Scientist: A tyrosine on a beta strand, with hydrophobic side chains and a glutamate nearby, marks this site on a bacterial cyclophilin-like domain-containing protein. The target sequence is: MSAACPAAAAEKLTITVTVAGKSFTIVLDDSVTTRALTARLPLELRMSDLNGNEKYAALGAPLPTRSERPGQIRAGDFMLFGDDCLVLFYETFPSAYSYTHLGRADDPEGLSQALGDGDVTVLFERKR

The starting minibinder is: SAEKLLEKVKEKFTPNEIAYLKMHMKAQGVEFSENELENISEEVIDLLKKMLDKHGIEYEEDELPEVLAFIYLNQ

In silico complex, binder last:
């Protein structure tokens, strides 16, 4: 059998999101944007609720963008709106807006339940 | 009055809400030209209304463009 060591550069990017003492995983895209975001972690953000669909927070400093229209937002999507607003979506709905896609939660229903109604503090950390 | 509405917005809106409104205005093509906002969309107005409602702030429809102009131009 060949060496079992695959290309070492294929490391999967994940982060831990902690809400109300419960931890969840977001699998990140591998991009200039997500590398810039992870370089700023850990981040503890007081996230605002909008319309029972999403939690959002401004970073205060821009990230690189590659905005695209997803057409549909899905619960668990993790996005950058504009150049500095992180958005955790916890409902599925059509959207005409453009986002830079950052990743997705691997347990969207569990995350949605933990996020709850209204504003919430979310801790974003690297997961090695 | 728009002045009183602006005072409540300055007092109650968070940096998150300001940034989110700014980004939505930019995404909808709102621009400041010749001392007024152009291309204010119904979607941006509705977003502002939702945020005002969240804070329990009463408003008149004709006050909303001035609030958006303030948000667009500040910070």
């Amino acid at each position: 059998m060949s060496a079992a060591c695959p290309a070492a550069a294929a490391e999967k990017l994940t982060i831990t999101v902690t809400v109300a003492g419960k931890s969840f995983t977001i699998v990140l895209d591998d991009s200039v944007t997500t590398r810039a975001l992870t370089a700023r972690l850990p981040l503890e953000l007081r996230m605002s609720d909008l319309n029972g669909n999403e939690k959002y927070a401004a970073l205060g400093a821009p990230l690189p963008t590659r905005s695209e229209r997803p057409g549909q937002i899905r619960a668990g999507d993790f996005m950058l709106f504009g150049d500095d607003c992180l958005v955790l979506f916890y409902e599925t709905f059509p959207s005409a807006y453009s986002y830079t896609h950052l990743g997705r939660a691997d347990d969207p229903e569990g995350l949605s339940q933990a996020l709850g109604d209204g504003d919430v503090t979310v801790l974003f950390e690297r997961k090695r | 009055s728009a002045e009183k509405l602006l005072e409540k917005v300055k007092e109650k809106f968070t940096p998150n809400e300001i940034a989110y409104l700014k980004m939505h205005m930019k995404a909808q093509g709102v621009e400041f030209s010749e001392n007024e906002l152009e291309n204010i969309s119904e979607e941006v107005i509705d977003l502002l209304k939702k945020m005002l409602d969240k804070h329990g702030i009463e408003y008149e429809e004709d006050e909303l463009p001035e609030v958006l102009a303030f948000i667009y131009l500040n910070q």

Colleague: That tyrosine is the target's Y56, and the binder faces the site with helices 2 and 3. All structures and outcomes here are computed, not measured, so real binding may differ.

Scientist: How would you describe the impact of the binder mutation M51->L?

Colleague: Negative, the prediction says. M51 on helix 3 only grazes the target's Y56, yet leucine leaves the binder without a reliable placement. So slight a contact doesn't explain the loss.

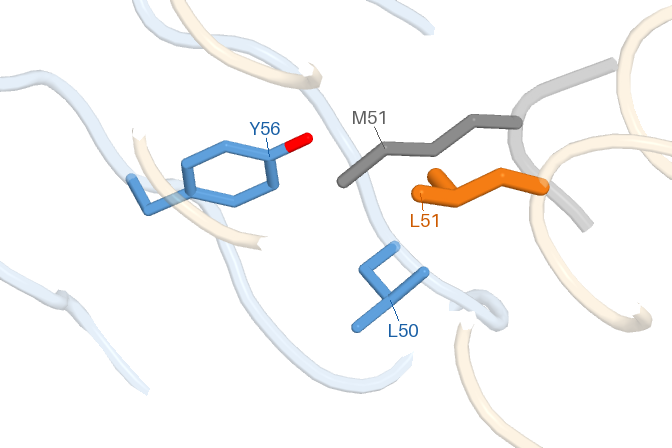
M51->L near target L50 and Y56, with the old side chain gray, the new one orange and target residues blue. Dashes in these pictures mark polar contacts in a single prediction; some don't hold up in repeat predictions, and the text doesn't count them.

Scientist: Briefly: E43->Y and binding?

Colleague: Predicted to impair it. E43, also on helix 3, brushes the target's Y97. With an aromatic ring there, no convincing complex emerges, for reasons the contacts leave unclear.

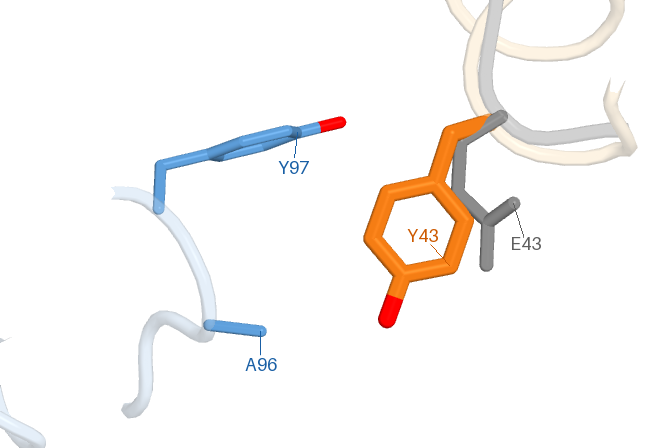
E43->Y beside target A96 and Y97.

Scientist: Would A27->L + K54->A count as affinity-maturing?

Colleague: No, predicted affinity erodes sharply, and the docking becomes uncertain. A27 on helix 2 lies at the edge of target F81 and Y97. K54 on helix 3 forms a salt bridge with target D119 and hydrogen-bonds to the backbone of target D49. Alanine can do neither, and leucine may crowd the rings, but the effects can't be separated.

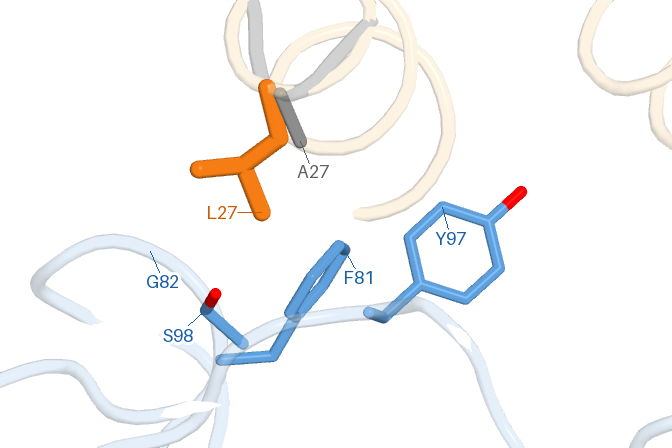
A27->L laid onto the earlier design's pose, near target F81, Y97 and S98.

Scientist: With N16->E, is the binder stronger or weaker?

Colleague: Much weaker, as modelled. N16 on helix 2 hydrogen-bonds to the target's S48 and its backbone at R46, Y56 and A58, while resting against Y56 and A57. Glutamate is longer, charged and lacks the amide's donor, which may be why this candidate finds no settled position.

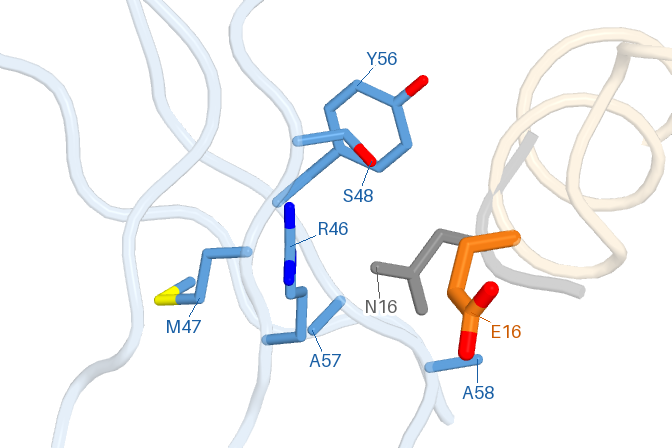
N16->E among target R46, S48, Y56 and A58.

Scientist: What's Q28->E likely to do to binding?

Colleague: It's expected to enhance it, so this candidate replaces the starting design as the current lead. Q28 on helix 2 leans on target Y97. Glutamate keeps that contact and adds a hydrogen bond, a natural pairing of carboxylate and tyrosine hydroxyl. The binder's A27 also settles against that ring.

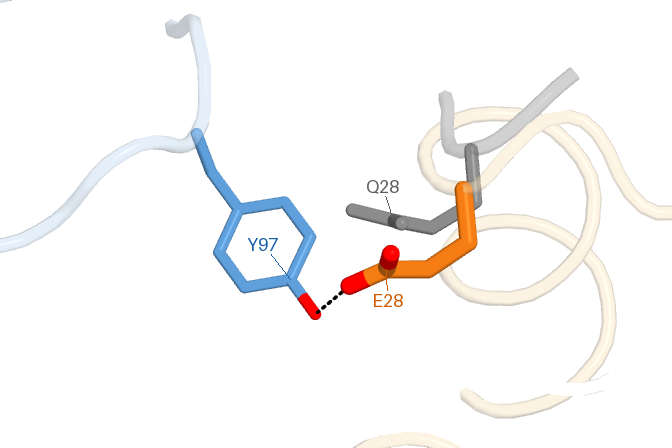
Q28->E beside target Y97.

Scientist: What impact does Y20->E have?

Colleague: A strongly negative one in the prediction. Y20 on helix 2 nestles among the target's L50, Y56, F81, C85 and V87 and hydrogen-bonds to its E54. Glutamate yields no dependable pose, plausibly because it puts one acid beside another in greasy surroundings.

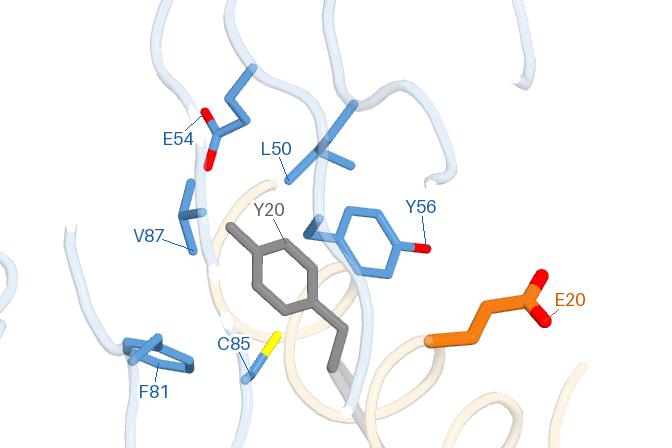
Y20->E among target L50, E54, Y56 and F81.

Scientist: In short, Y20->K and binding?

Colleague: Little predicted effect, so the current lead keeps tyrosine. Lysine gives up most of the ring's packing but still touches target Y56 and forms a salt bridge with target E54. Elsewhere, binder H24 gains a hydrogen bond while binder A27 and K50 lose some packing. Pairing with the acid may offset these losses.

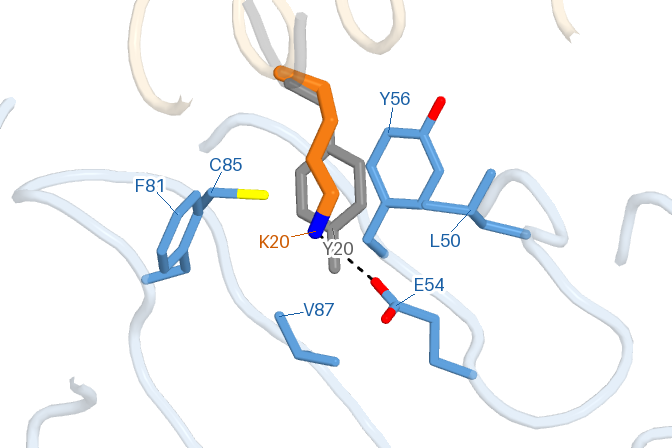
Y20->K among target E54, Y56, F81 and V87.

Scientist: Does K50->T mature affinity?

Colleague: Yes, computed affinity improves, and T50 joins E28 in the current lead. K50 on helix 3 lies against target N51 and hydrogen-bonds to it, whereas threonine only skims target L50 and N51. The contacts don't account for the gain.

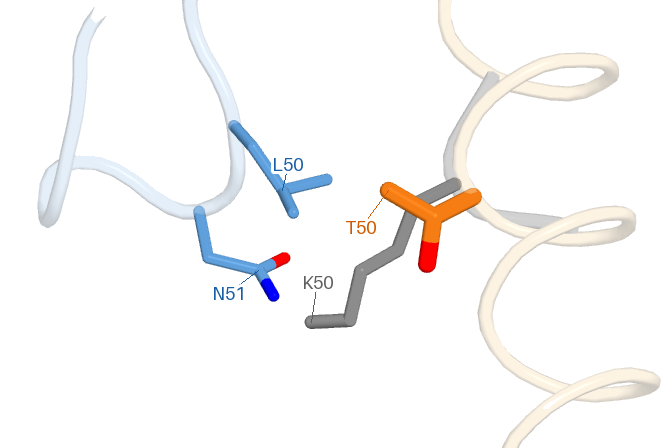
K50->T beside target L50 and N51.

Scientist: Stronger or weaker with H24->A?

Colleague: Far weaker, by prediction. H24 on helix 2 sits against target F81 and Y97. Alanine still touches both, but binder Y20 loses target V87, binder A27 loses target F81, and binder E28 loses its hydrogen bond to target Y97. The histidine ring seems to help seat its neighbours.

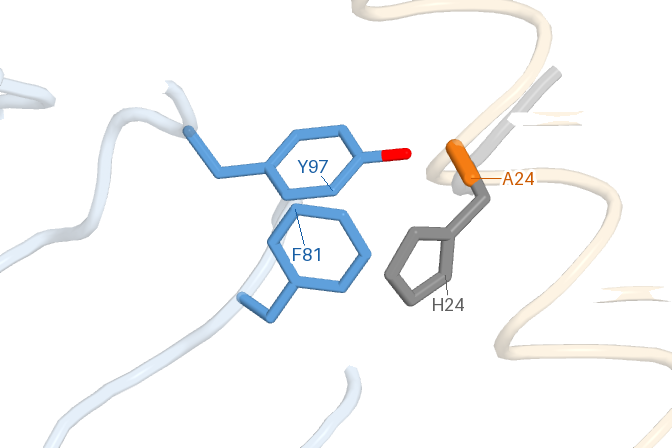
H24->A beside target F81 and Y97.

Scientist: What is L47->A likely to do?

Colleague: Greatly diminish modelled binding. L47 on helix 3 meets the target's L50, leucine against leucine. With alanine the binder can't be placed with confidence, suggesting that a methyl group is too short to sustain this hydrophobic contact.

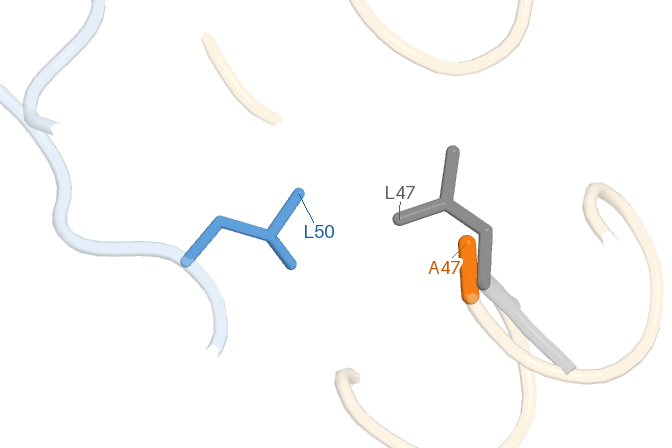
L47->A laid onto the earlier design's pose, beside target L50.

Scientist: And how would you describe the impact of L47->F?

Colleague: Negative, as computed, so leucine stays. Phenylalanine keeps target L50 and reaches target Y97. Binder T50 gains a hydrogen bond to target N51, and binder M23 trades target G82 for C85. Despite the added contacts, the rigid ring may fit less comfortably.

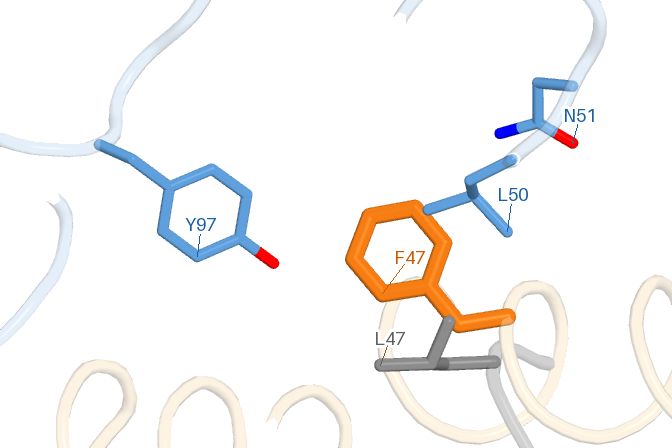
L47->F near target L50, N51 and Y97.

Scientist: Briefly: N16->T?

Colleague: It severely impairs predicted binding, leaving no trustworthy pose. Threonine is polar, but its short, branched side chain probably can't reproduce asparagine's hydrogen bonds to the target's backbone and S48.

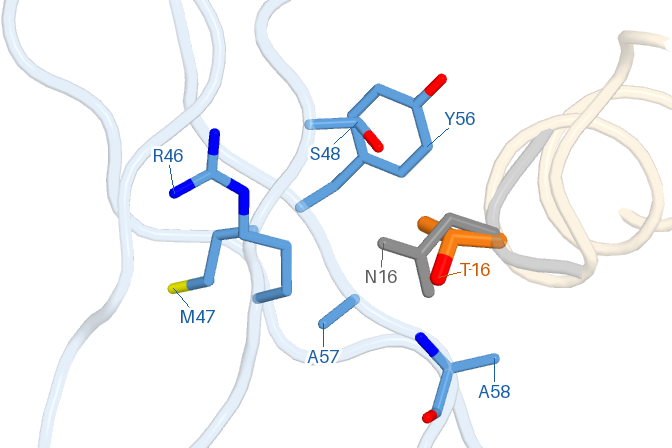
N16->T laid onto the earlier design's pose, among target R46, S48, Y56 and A58.

Scientist: Would M23->A + A27->Q be considered affinity-maturing?

Colleague: Yes, expected affinity rises, and both helix 2 mutations enter the current lead. M23 contacts target F81 and G82, while alanine keeps only F81. Q27 retains the old alanine's contacts with target F81 and Y97 and extends to target S98, hydrogen-bonding to its backbone. That reach may help, though neither mutation appears alone to settle the credit.

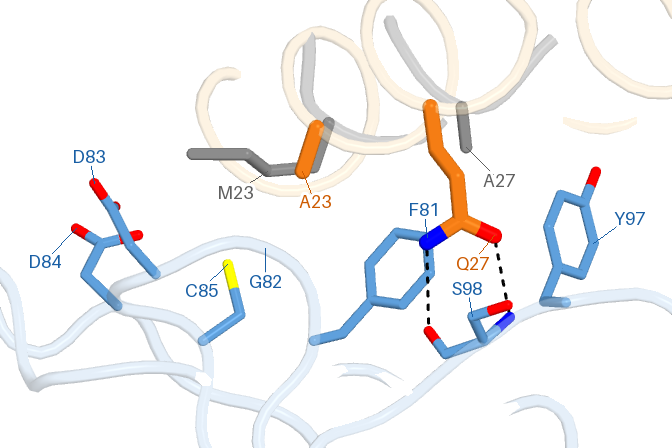
M23->A + A27->Q near target F81, G82, Y97 and S98.

Scientist: If H24->Y were made, would you call the result stronger or weaker?

Colleague: Weaker, in the prediction. Tyrosine keeps histidine's contacts with target F81 and Y97 and hydrogen-bonds to the latter. However, binder Y20 loses target V87, and binder K54 loses its bond to the backbone of target D49. The larger ring may nudge the interface out of register.

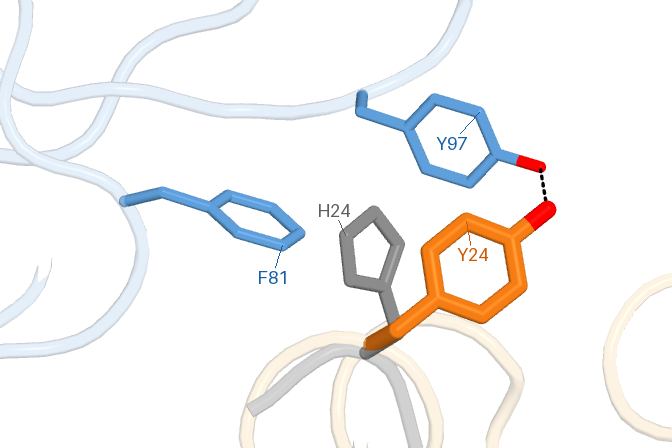
H24->Y beside target F81 and Y97.

Scientist: What's E28->Q likely to do to binding?

Colleague: Next to nothing is expected, and E28 stays. Glutamine loses the hydrogen bond to target Y97 and hardly meets the ring. Glutamate's earlier advantage seems to depend on context, perhaps mattering less now that binder Q27 holds the same loop.

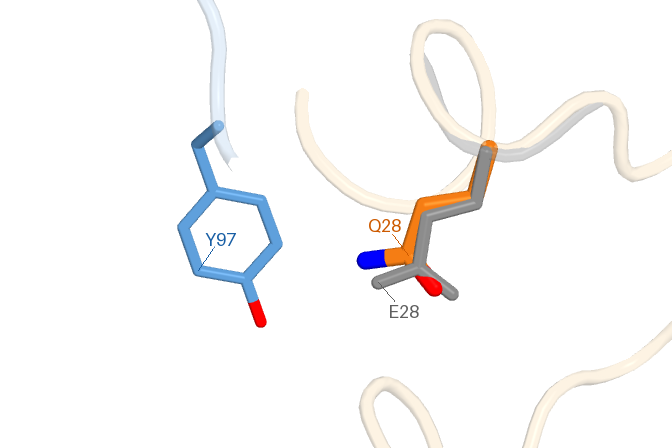
E28->Q beside target Y97.

Scientist: How would you rate the impact of N16->I?

Colleague: Very negative, as modelled. Isoleucine still rests on target Y56 and A57, but asparagine's hydrogen bonds vanish, and binder Y20 loses target L50. Packing alone appears to be a poor substitute here.

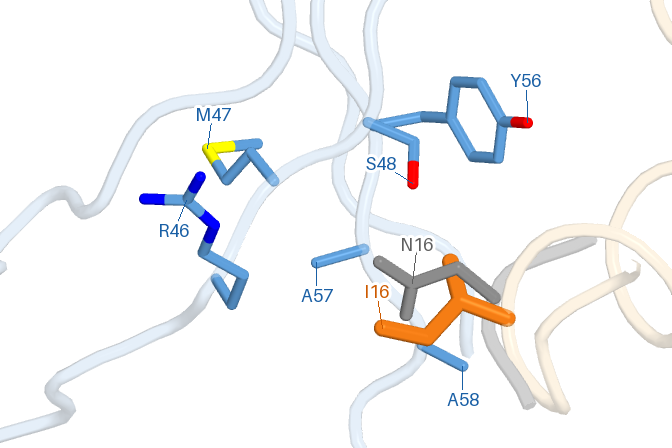
N16->I among target S48, Y56, A57 and A58.

Scientist: E17->I + L47->F and binding?

Colleague: Predicted to impair it, so neither is kept. On helix 2, position 17 only grazes target Y56 either way, and F47 touches target L50 as leucine does. Binder A19 gains contact with target A58, and binder H24 bonds to target Y97, but binder Y20 loses target E54 and V87, and binder Q27 loses target F81. L47->F is unfavorable alone in an earlier candidate, so it may contribute; isoleucine's share is unknown.

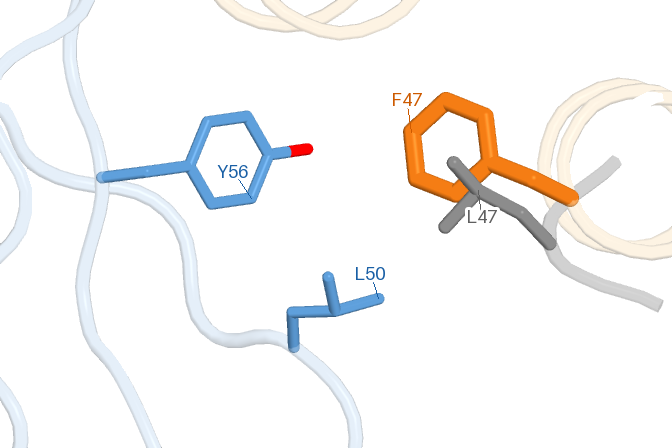
L47->F with target L50 and Y56.

Scientist: Which design comes out best overall?

Colleague: The one carrying M23->A + A27->Q + Q28->E + K50->T. It is predicted to bind far better than the start, with a confidently modelled interface. Its sequence is: SAEKLLEKVKEKFTPNEIAYLKAHMKQEGVEFSENELENISEEVIDLLKTMLDKHGIEYEEDELPEVLAFIYLNQ

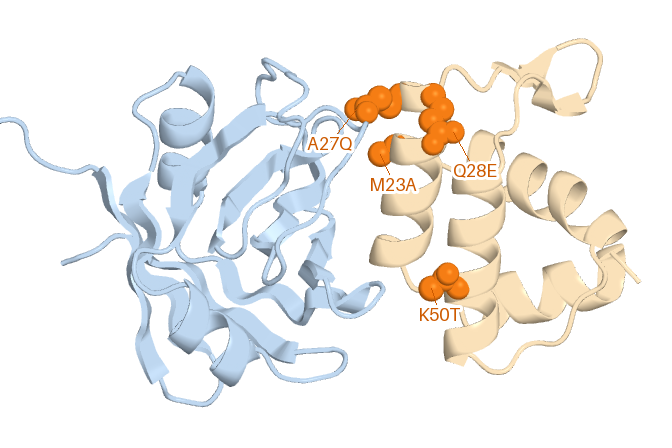
The final complex, with the target pale blue, the binder pale orange and side chains that differ from the start as orange spheres.

Scientist: So what does this target want from a binder?

Colleague: On helix 2, the predictions favor asparagine at 16, whose amide bonds to the target's strand backbone. Position 20 suits a side chain that combines packing with a partner for target E54: tyrosine, or about equally lysine. Histidine at 24 fits against target F81 and Y97. Alanine at 23 and glutamine at 27 are favored together, and with them either glutamate or glutamine serves at 28.

On helix 3, they favor leucine at 47 and threonine at 50, both against target L50 in the final design, and retaining E43 and M51. Lysine at 54 pairs with target D119, though its own contribution isn't isolated.

They argue against glutamate, threonine or isoleucine at 16, an acid at 20, and either alanine or a bigger aromatic at 24 or 47, even where the ring adds contacts.